Designing a minibinder against archaeal ribosomal protein eS6

The site on archaeal small ribosomal subunit protein eS6 posed a mixed chemical problem. Exposed leucines lay among acidic and basic side chains and glycine-containing loops, so a binder had to cover nonpolar surface while accommodating the charges and backbone groups around it. All structures and binding outcomes described here were outputs of a model, and none was measured.

Target sequence: MTYRVVISQKDRAMQITVEPNNFLKAFLGKKIGDTIDGGLIGYPGYEFIITGGSDVAGFPMRKDVAGGIKKRILVSKPCTGVRGKRIKKGDRIRILVRGNTITDQIVQVNCVVTKEGKVQLFIDKKEGDADAAPAEGAEAAKDDKKKKKK

Starting binder, 87 residues: SYLRRLLRRFLRRLERVDSEYAKKLIIVIRYILRTGEVGDASVLVFVVFFEDFPESFRRDIRRIIRAMLREGERSEEVIRRARRVLQ

In the starting model, the binder's second and third helices and the loop between them made most of the contacts. Each mutant was built on and compared with the template, meaning the best design up to that point. All replacements were in the binder.

Mutant 1. V45M replaced a third-helix valine that packed against target L24, L28 and D104. Carrying V45M, the binder was predicted to be greatly impaired in binding relative to the template, which was kept. The model could no longer place it reliably on the target. The compact valine probably filled a space too shallow for the longer methionine.

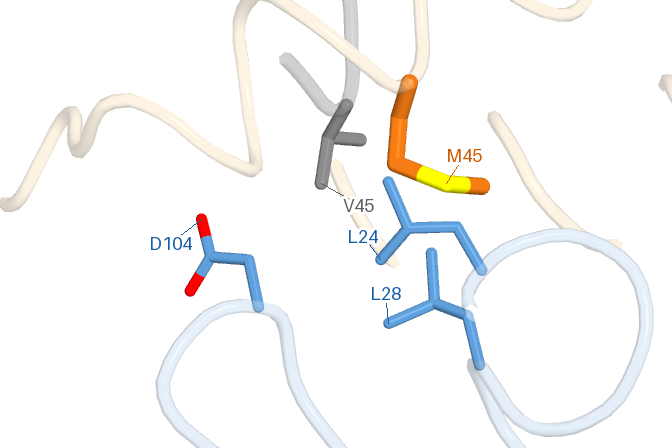
V45M near target L24, L28 and D104, with the old side chain in gray, the new one in orange and target residues in blue. Here and below, any dashes link polar atoms that lie close in one sampled model; the discussion ignores those that don't recur across predictions.

Mutant 2. I27K changed a second-helix isoleucine that only grazed target G29 and T103. With I27K, the design was probably a much weaker binder than the template, according to the prediction, and was set aside. No dependable binding arrangement emerged. Such faint contacts did not explain the loss, although a new positive charge near target K30, or poorer packing within the binder, may have contributed.

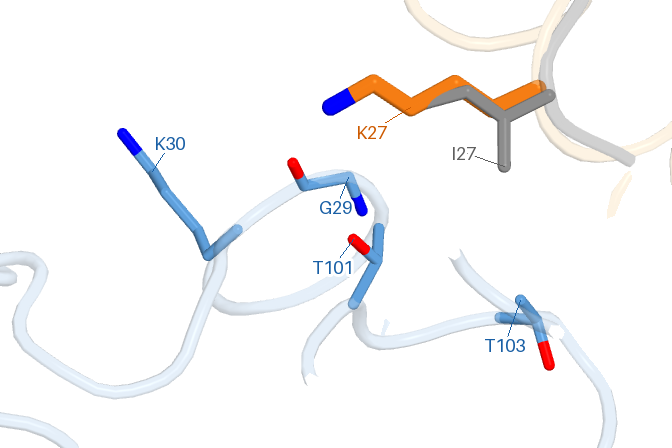
I27K, superposed on the template's pose, near target G29, K30, T101 and T103.

Mutant 3. E37Y replaced the loop glutamate that formed salt bridges with target K70 and R98. Basically, E37Y pushed predicted binding far downward, and the glutamate stayed. The mutant's position on the target was uncertain. A neutral tyrosine could not supply the countercharge for two basic side chains, which likely cost this end of the interface its anchor.

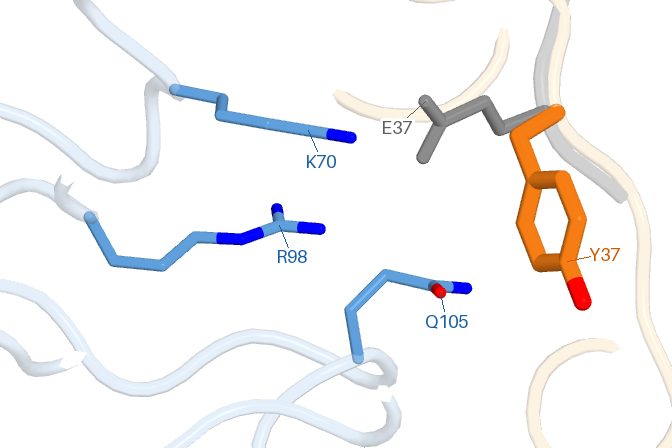
E37Y, overlaid on the template's pose, with target K70, R98 and Q105.

Mutant 4. F49W enlarged a third-helix phenylalanine that lay against target L24, K25 and L28. Computed against the template, the outcome was strongly negative for binding, and the replacement was dropped. The model settled on no trustworthy complex. Tryptophan preserved the aromatic character, so the likely trouble was the fit of its larger ring system against the two leucines.

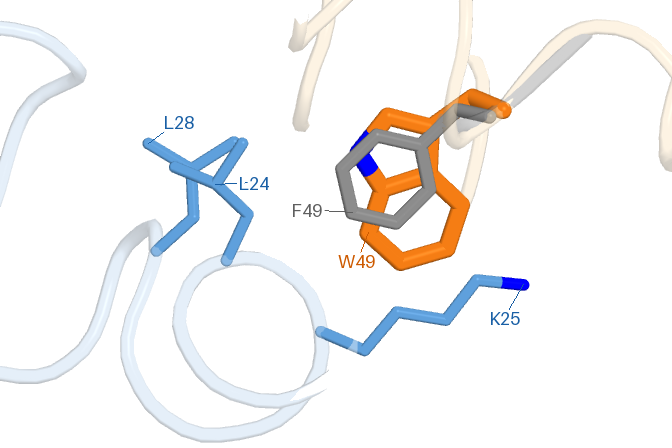
F49W beside target L24, K25 and L28.

Mutant 5. D52F replaced a third-helix aspartate that formed a salt bridge with target K25. Carrying D52F, the binder was impaired in predicted binding, so the template stood. The phenylalanine packed against the same lysine, while binder V48 lost contact with target L24. Nonpolar contact with the lysine was apparently a poor exchange for pairing with its charge.

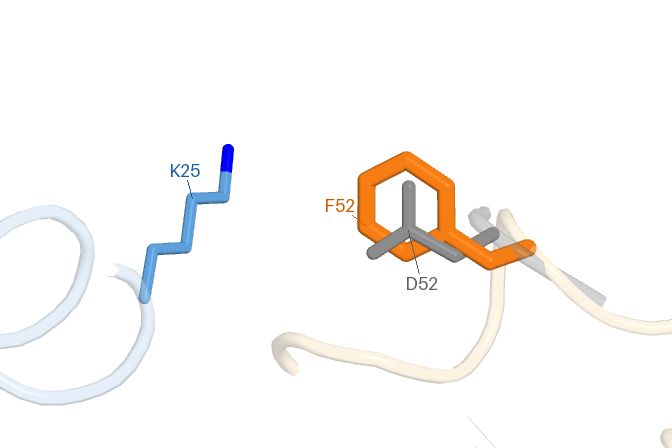
D52F next to target K25.

Mutant 6. K24Y changed a second-helix lysine that packed against target L28 and donated a hydrogen bond to its backbone. The K24Y design was expected to be a far weaker binder than the template and went no further. Its docking could not be modelled with confidence. Lysine offered a flexible hydrocarbon stem and a charged donor at its tip, a combination that a rigid phenol probably could not reproduce here.

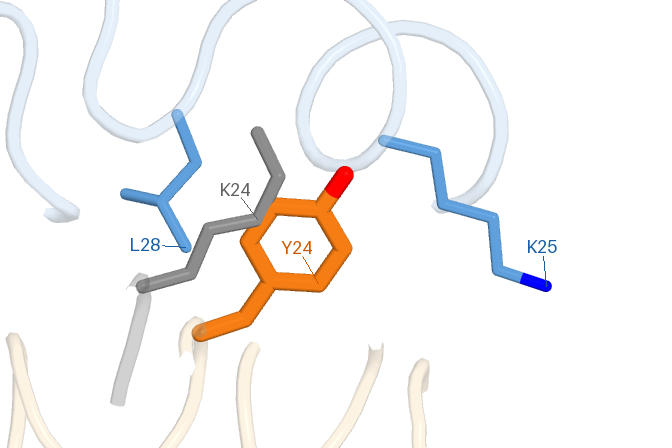
K24Y alongside target K25 and L28.

Mutant 7. R34M replaced a second-helix arginine that had no consistent contact with the target. In essence, R34M pushed predicted binding upward, and this mutant became the template. The methionine only brushed target I69, but binder Y31 gained packing against target G67 and I69 and a hydrogen bond to the G68 backbone. Two hydrogen bonds were lost, from binder Y31 to target R98 and from the binder S42 backbone to target D104. The benefit may have been indirect, with removal of a positive charge near a basic part of the target letting the tyrosine settle against the loop.

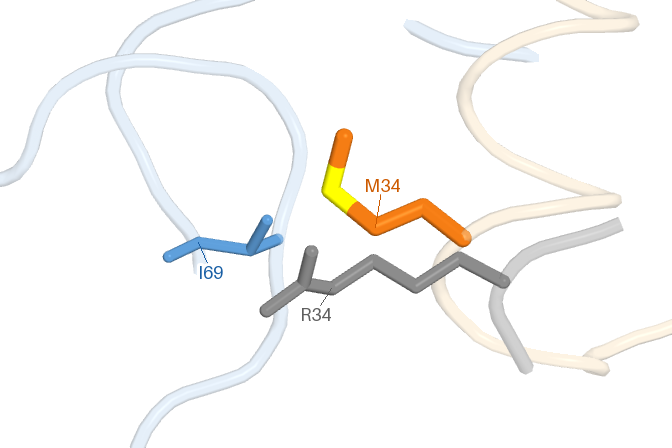
R34M and target I69.

Mutant 8. F49S put a small polar residue in place of the phenylalanine that covered target L24, K25 and L28. The computed outcome against the new template was strongly negative for binding, and phenylalanine was retained. No reliable bound arrangement was found. Serine presumably left the leucines uncovered. Taken with F49W, this suggested that the position needed a nonpolar side chain of closely matched size.

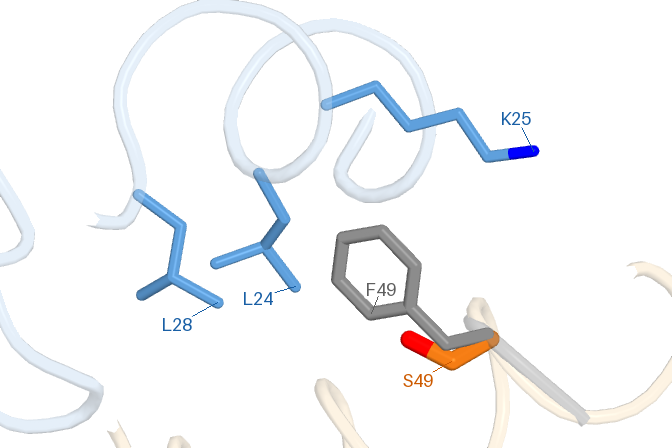
F49S, superposed on the template's pose, with target L24, K25 and L28.

Mutant 9. V28M lengthened a second-helix valine that packed against target L28 and D104. Carrying V28M, the binder was severely impaired in modelled binding, leaving the template in place. The methionine still touched target D104 but no longer target L28, and firmer packing of binder M34 on target I69 did not compensate. The longer chain probably could not fit against the leucine as the valine had.

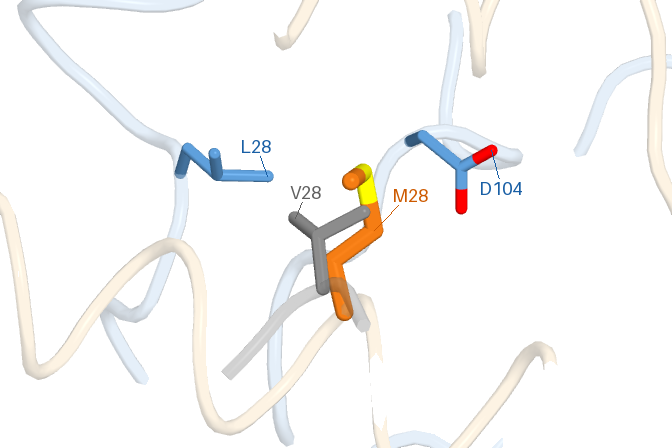
V28M with target L28 and D104.

Mutant 10. E37K+V48M combined two replacements. The loop glutamate had paired with target K70 and R98 and touched Q105, while the third-helix valine had packed against target N21, L24 and K25. Carrying both, the design was predicted to be a much weaker binder than the template and was discarded. The model gave it no secure placement. Reversing the charge opposite two basic residues was a plausible cause, consistent with E37Y, but the effects of the two replacements could not be separated.

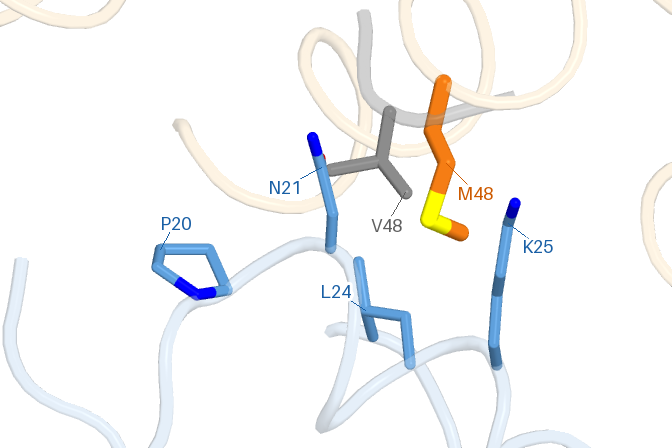
The V48M replacement near target P20, N21, L24 and K25.

Mutant 11. A41P replaced an alanine early in the third helix that, in this template, made only glancing contact with target M1, Y3 and D104. Basically, A41P drove predicted binding sharply upward, and the mutant, which also carried R34M, became the template. The proline packed against target M1 and V56. Its ring probably filled a nonpolar space that alanine had barely reached. Proline is also well tolerated in the first turn of a helix, where it may have stiffened the backbone.

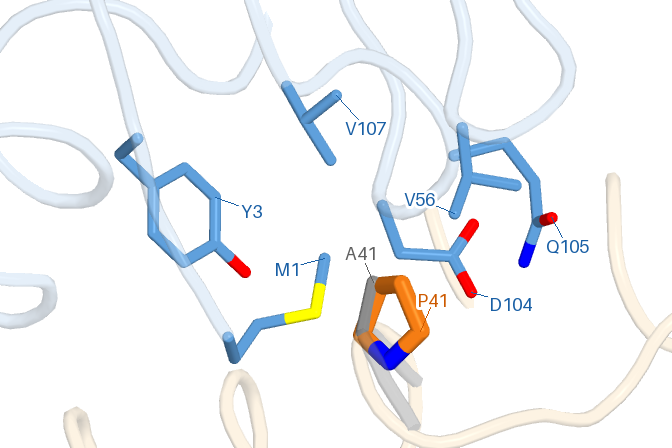
A41P among target M1, Y3, V56, D104, Q105 and V107.

Mutant 12. V28P returned to the second-helix valine lying against target L28 and D104. Computed against the template, the outcome was essentially flat for binding, and the valine was kept. The proline held the contact with target L28, while binder I32 took over packing against target D104. Although proline often disrupts a helix, its compact ring seemed to suffice in the model. Beside V28M, this pointed to small size and contact with the leucine as the requirements.

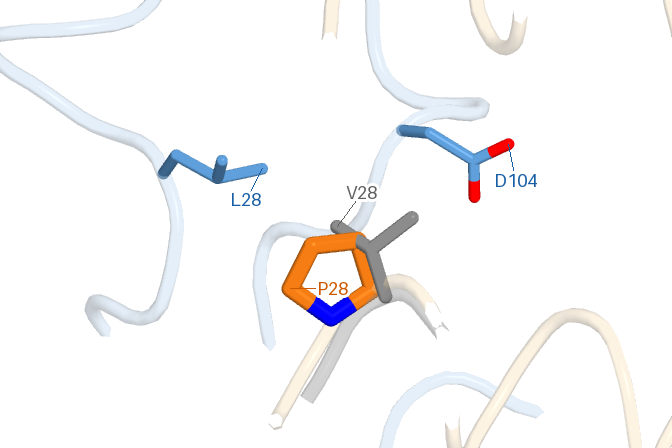
V28P beside target L28 and D104.

Mutant 13. K24E reversed the charge of the lysine that lay on target L28 and hydrogen-bonded to its backbone. Carrying K24E, the binder was predicted to be greatly impaired relative to the template, so the lysine remained. The bound geometry became uncertain. A carboxylate cannot donate a hydrogen bond to a backbone carbonyl. Since tyrosine had also failed despite its hydroxyl, the reach and charge of the lysine probably mattered as well.

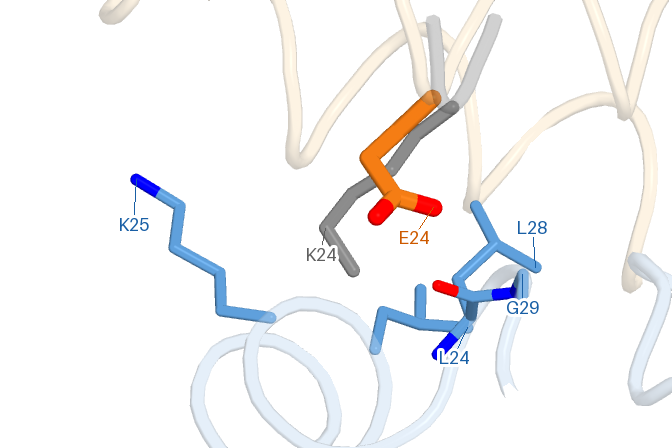
K24E, overlaid on the template's pose, with target L24, K25, L28 and G29.

Mutant 14. L44M+E73R changed a third-helix leucine that packed against target M1 and Y3, together with a loop glutamate that had no persistent target contact. With this pair, the design was predicted to be a stronger binder, and it became the template. The methionine kept target M1 and exchanged Y3 for P20, while the arginine likewise made no lasting contact. Binder P41 gained packing on target Q105, and binder V48 lost it on target K25. The flexible methionine may have suited this surface better, but an indirect effect of the charge change was also possible, and neither replacement was tried alone.

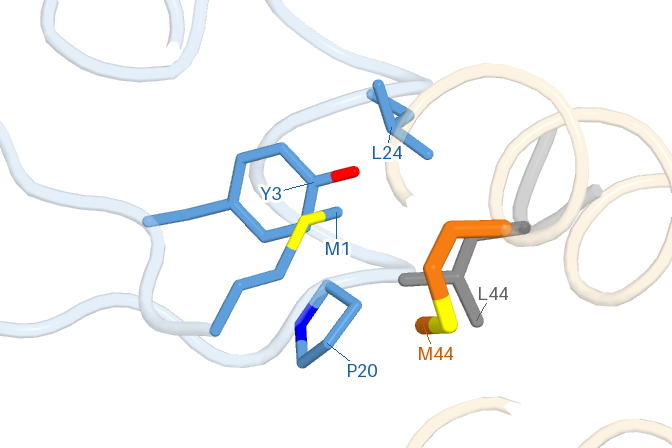
The L44M replacement with target M1, Y3, P20 and L24.

Mutant 15. Y31L replaced the second-helix tyrosine that packed against target G67, G68, I69 and T103 and hydrogen-bonded to the G68 backbone. Y31L moved predicted binding essentially nowhere and was not adopted. The leucine touched only target G68 and T103. Binder Y21 lost target K25 and binder P41 lost target Q105 and V107, while binder E37 and V48 picked up target Q105 and K25, respectively. The tyrosine's ring and hydrogen bond thus appeared dispensable when another hydrophobic residue took its place.

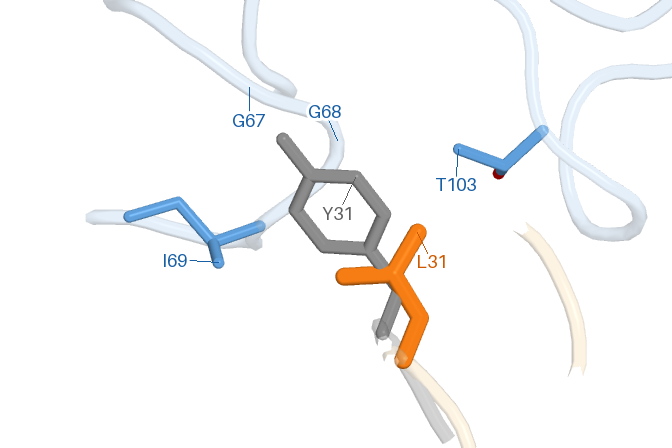
Y31L near target G67, G68, I69 and T103.

Mutant 16. V48A shortened the third-helix valine, which by then rested on target P20, N21 and L24. The computed outcome was about level with the template for binding, and the template was unchanged. The alanine touched only target N21, and binder P41 lost target V107, but binder I27 and I32 gained packing on target G29 and D104, respectively. Either the valine contributed little, or a small shift of the binder made up for it.

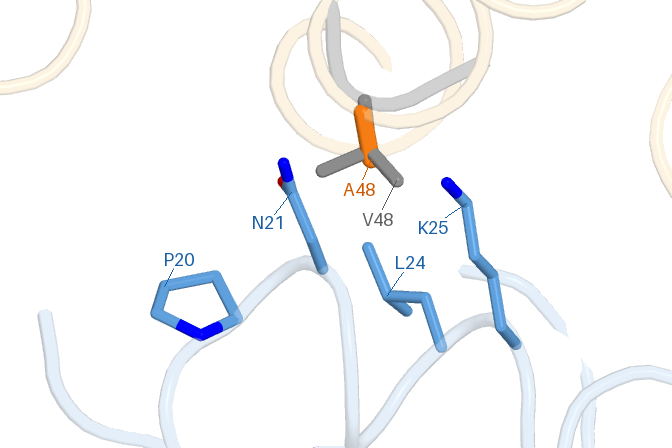
V48A with target P20, N21, L24 and K25.

Mutant 17. Y31E put an acid in place of the tyrosine that contacted target G67, G68, I69 and T103 and bonded to the G68 backbone. Carrying Y31E, the binder was impaired in predicted binding, and the tyrosine stayed. The glutamate packed against target G68, I69 and T103 without the hydrogen bond. Binder V48 regained target K25, and binder P41 lost target Q105. Because leucine had given up the same bond at no apparent cost, the likelier penalty was a charge pressed against an uncharged surface.

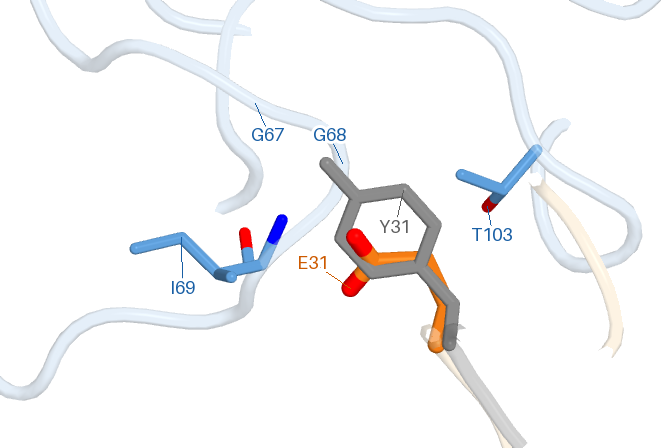
Y31E beside target G67, G68, I69 and T103.

The best design overall was mutant 14, carrying R34M+A41P+L44M+E73R. It was predicted to bind far better than the starting binder, and its interface was modelled with confidence.

Final sequence: SYLRRLLRRFLRRLERVDSEYAKKLIIVIRYILMTGEVGDPSVMVFVVFFEDFPESFRRDIRRIIRAMLREGRRSEEVIRRARRVLQ

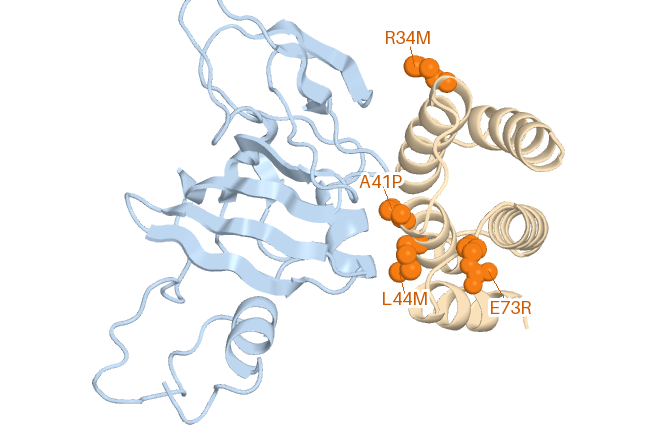
The final complex, with the target in pale blue, the binder in pale orange and side chains that differ from the start as orange spheres.

For this target, the predictions favored a closely fitted nonpolar core over target L24 and L28, with valine at binder position 45, phenylalanine at 49 and a compact residue at 28. Around it they favored specific polar partners: lysine at binder 24 for the target L28 backbone, glutamate at 37 for target K70 and R98, and aspartate at 52 for target K25. The gains came outside that core, from proline at binder 41 against target M1 and V56, methionine at 34 near target I69, and methionine at 44 jointly with arginine at 73. Binder position 31 accepted tyrosine or leucine, and 48 tolerated alanine. The predictions argued against larger side chains at binder 28, 45 or 49, a small polar one at 49, lysine at 27, an acid at 31, and giving up the charged partners at 24, 37 or 52.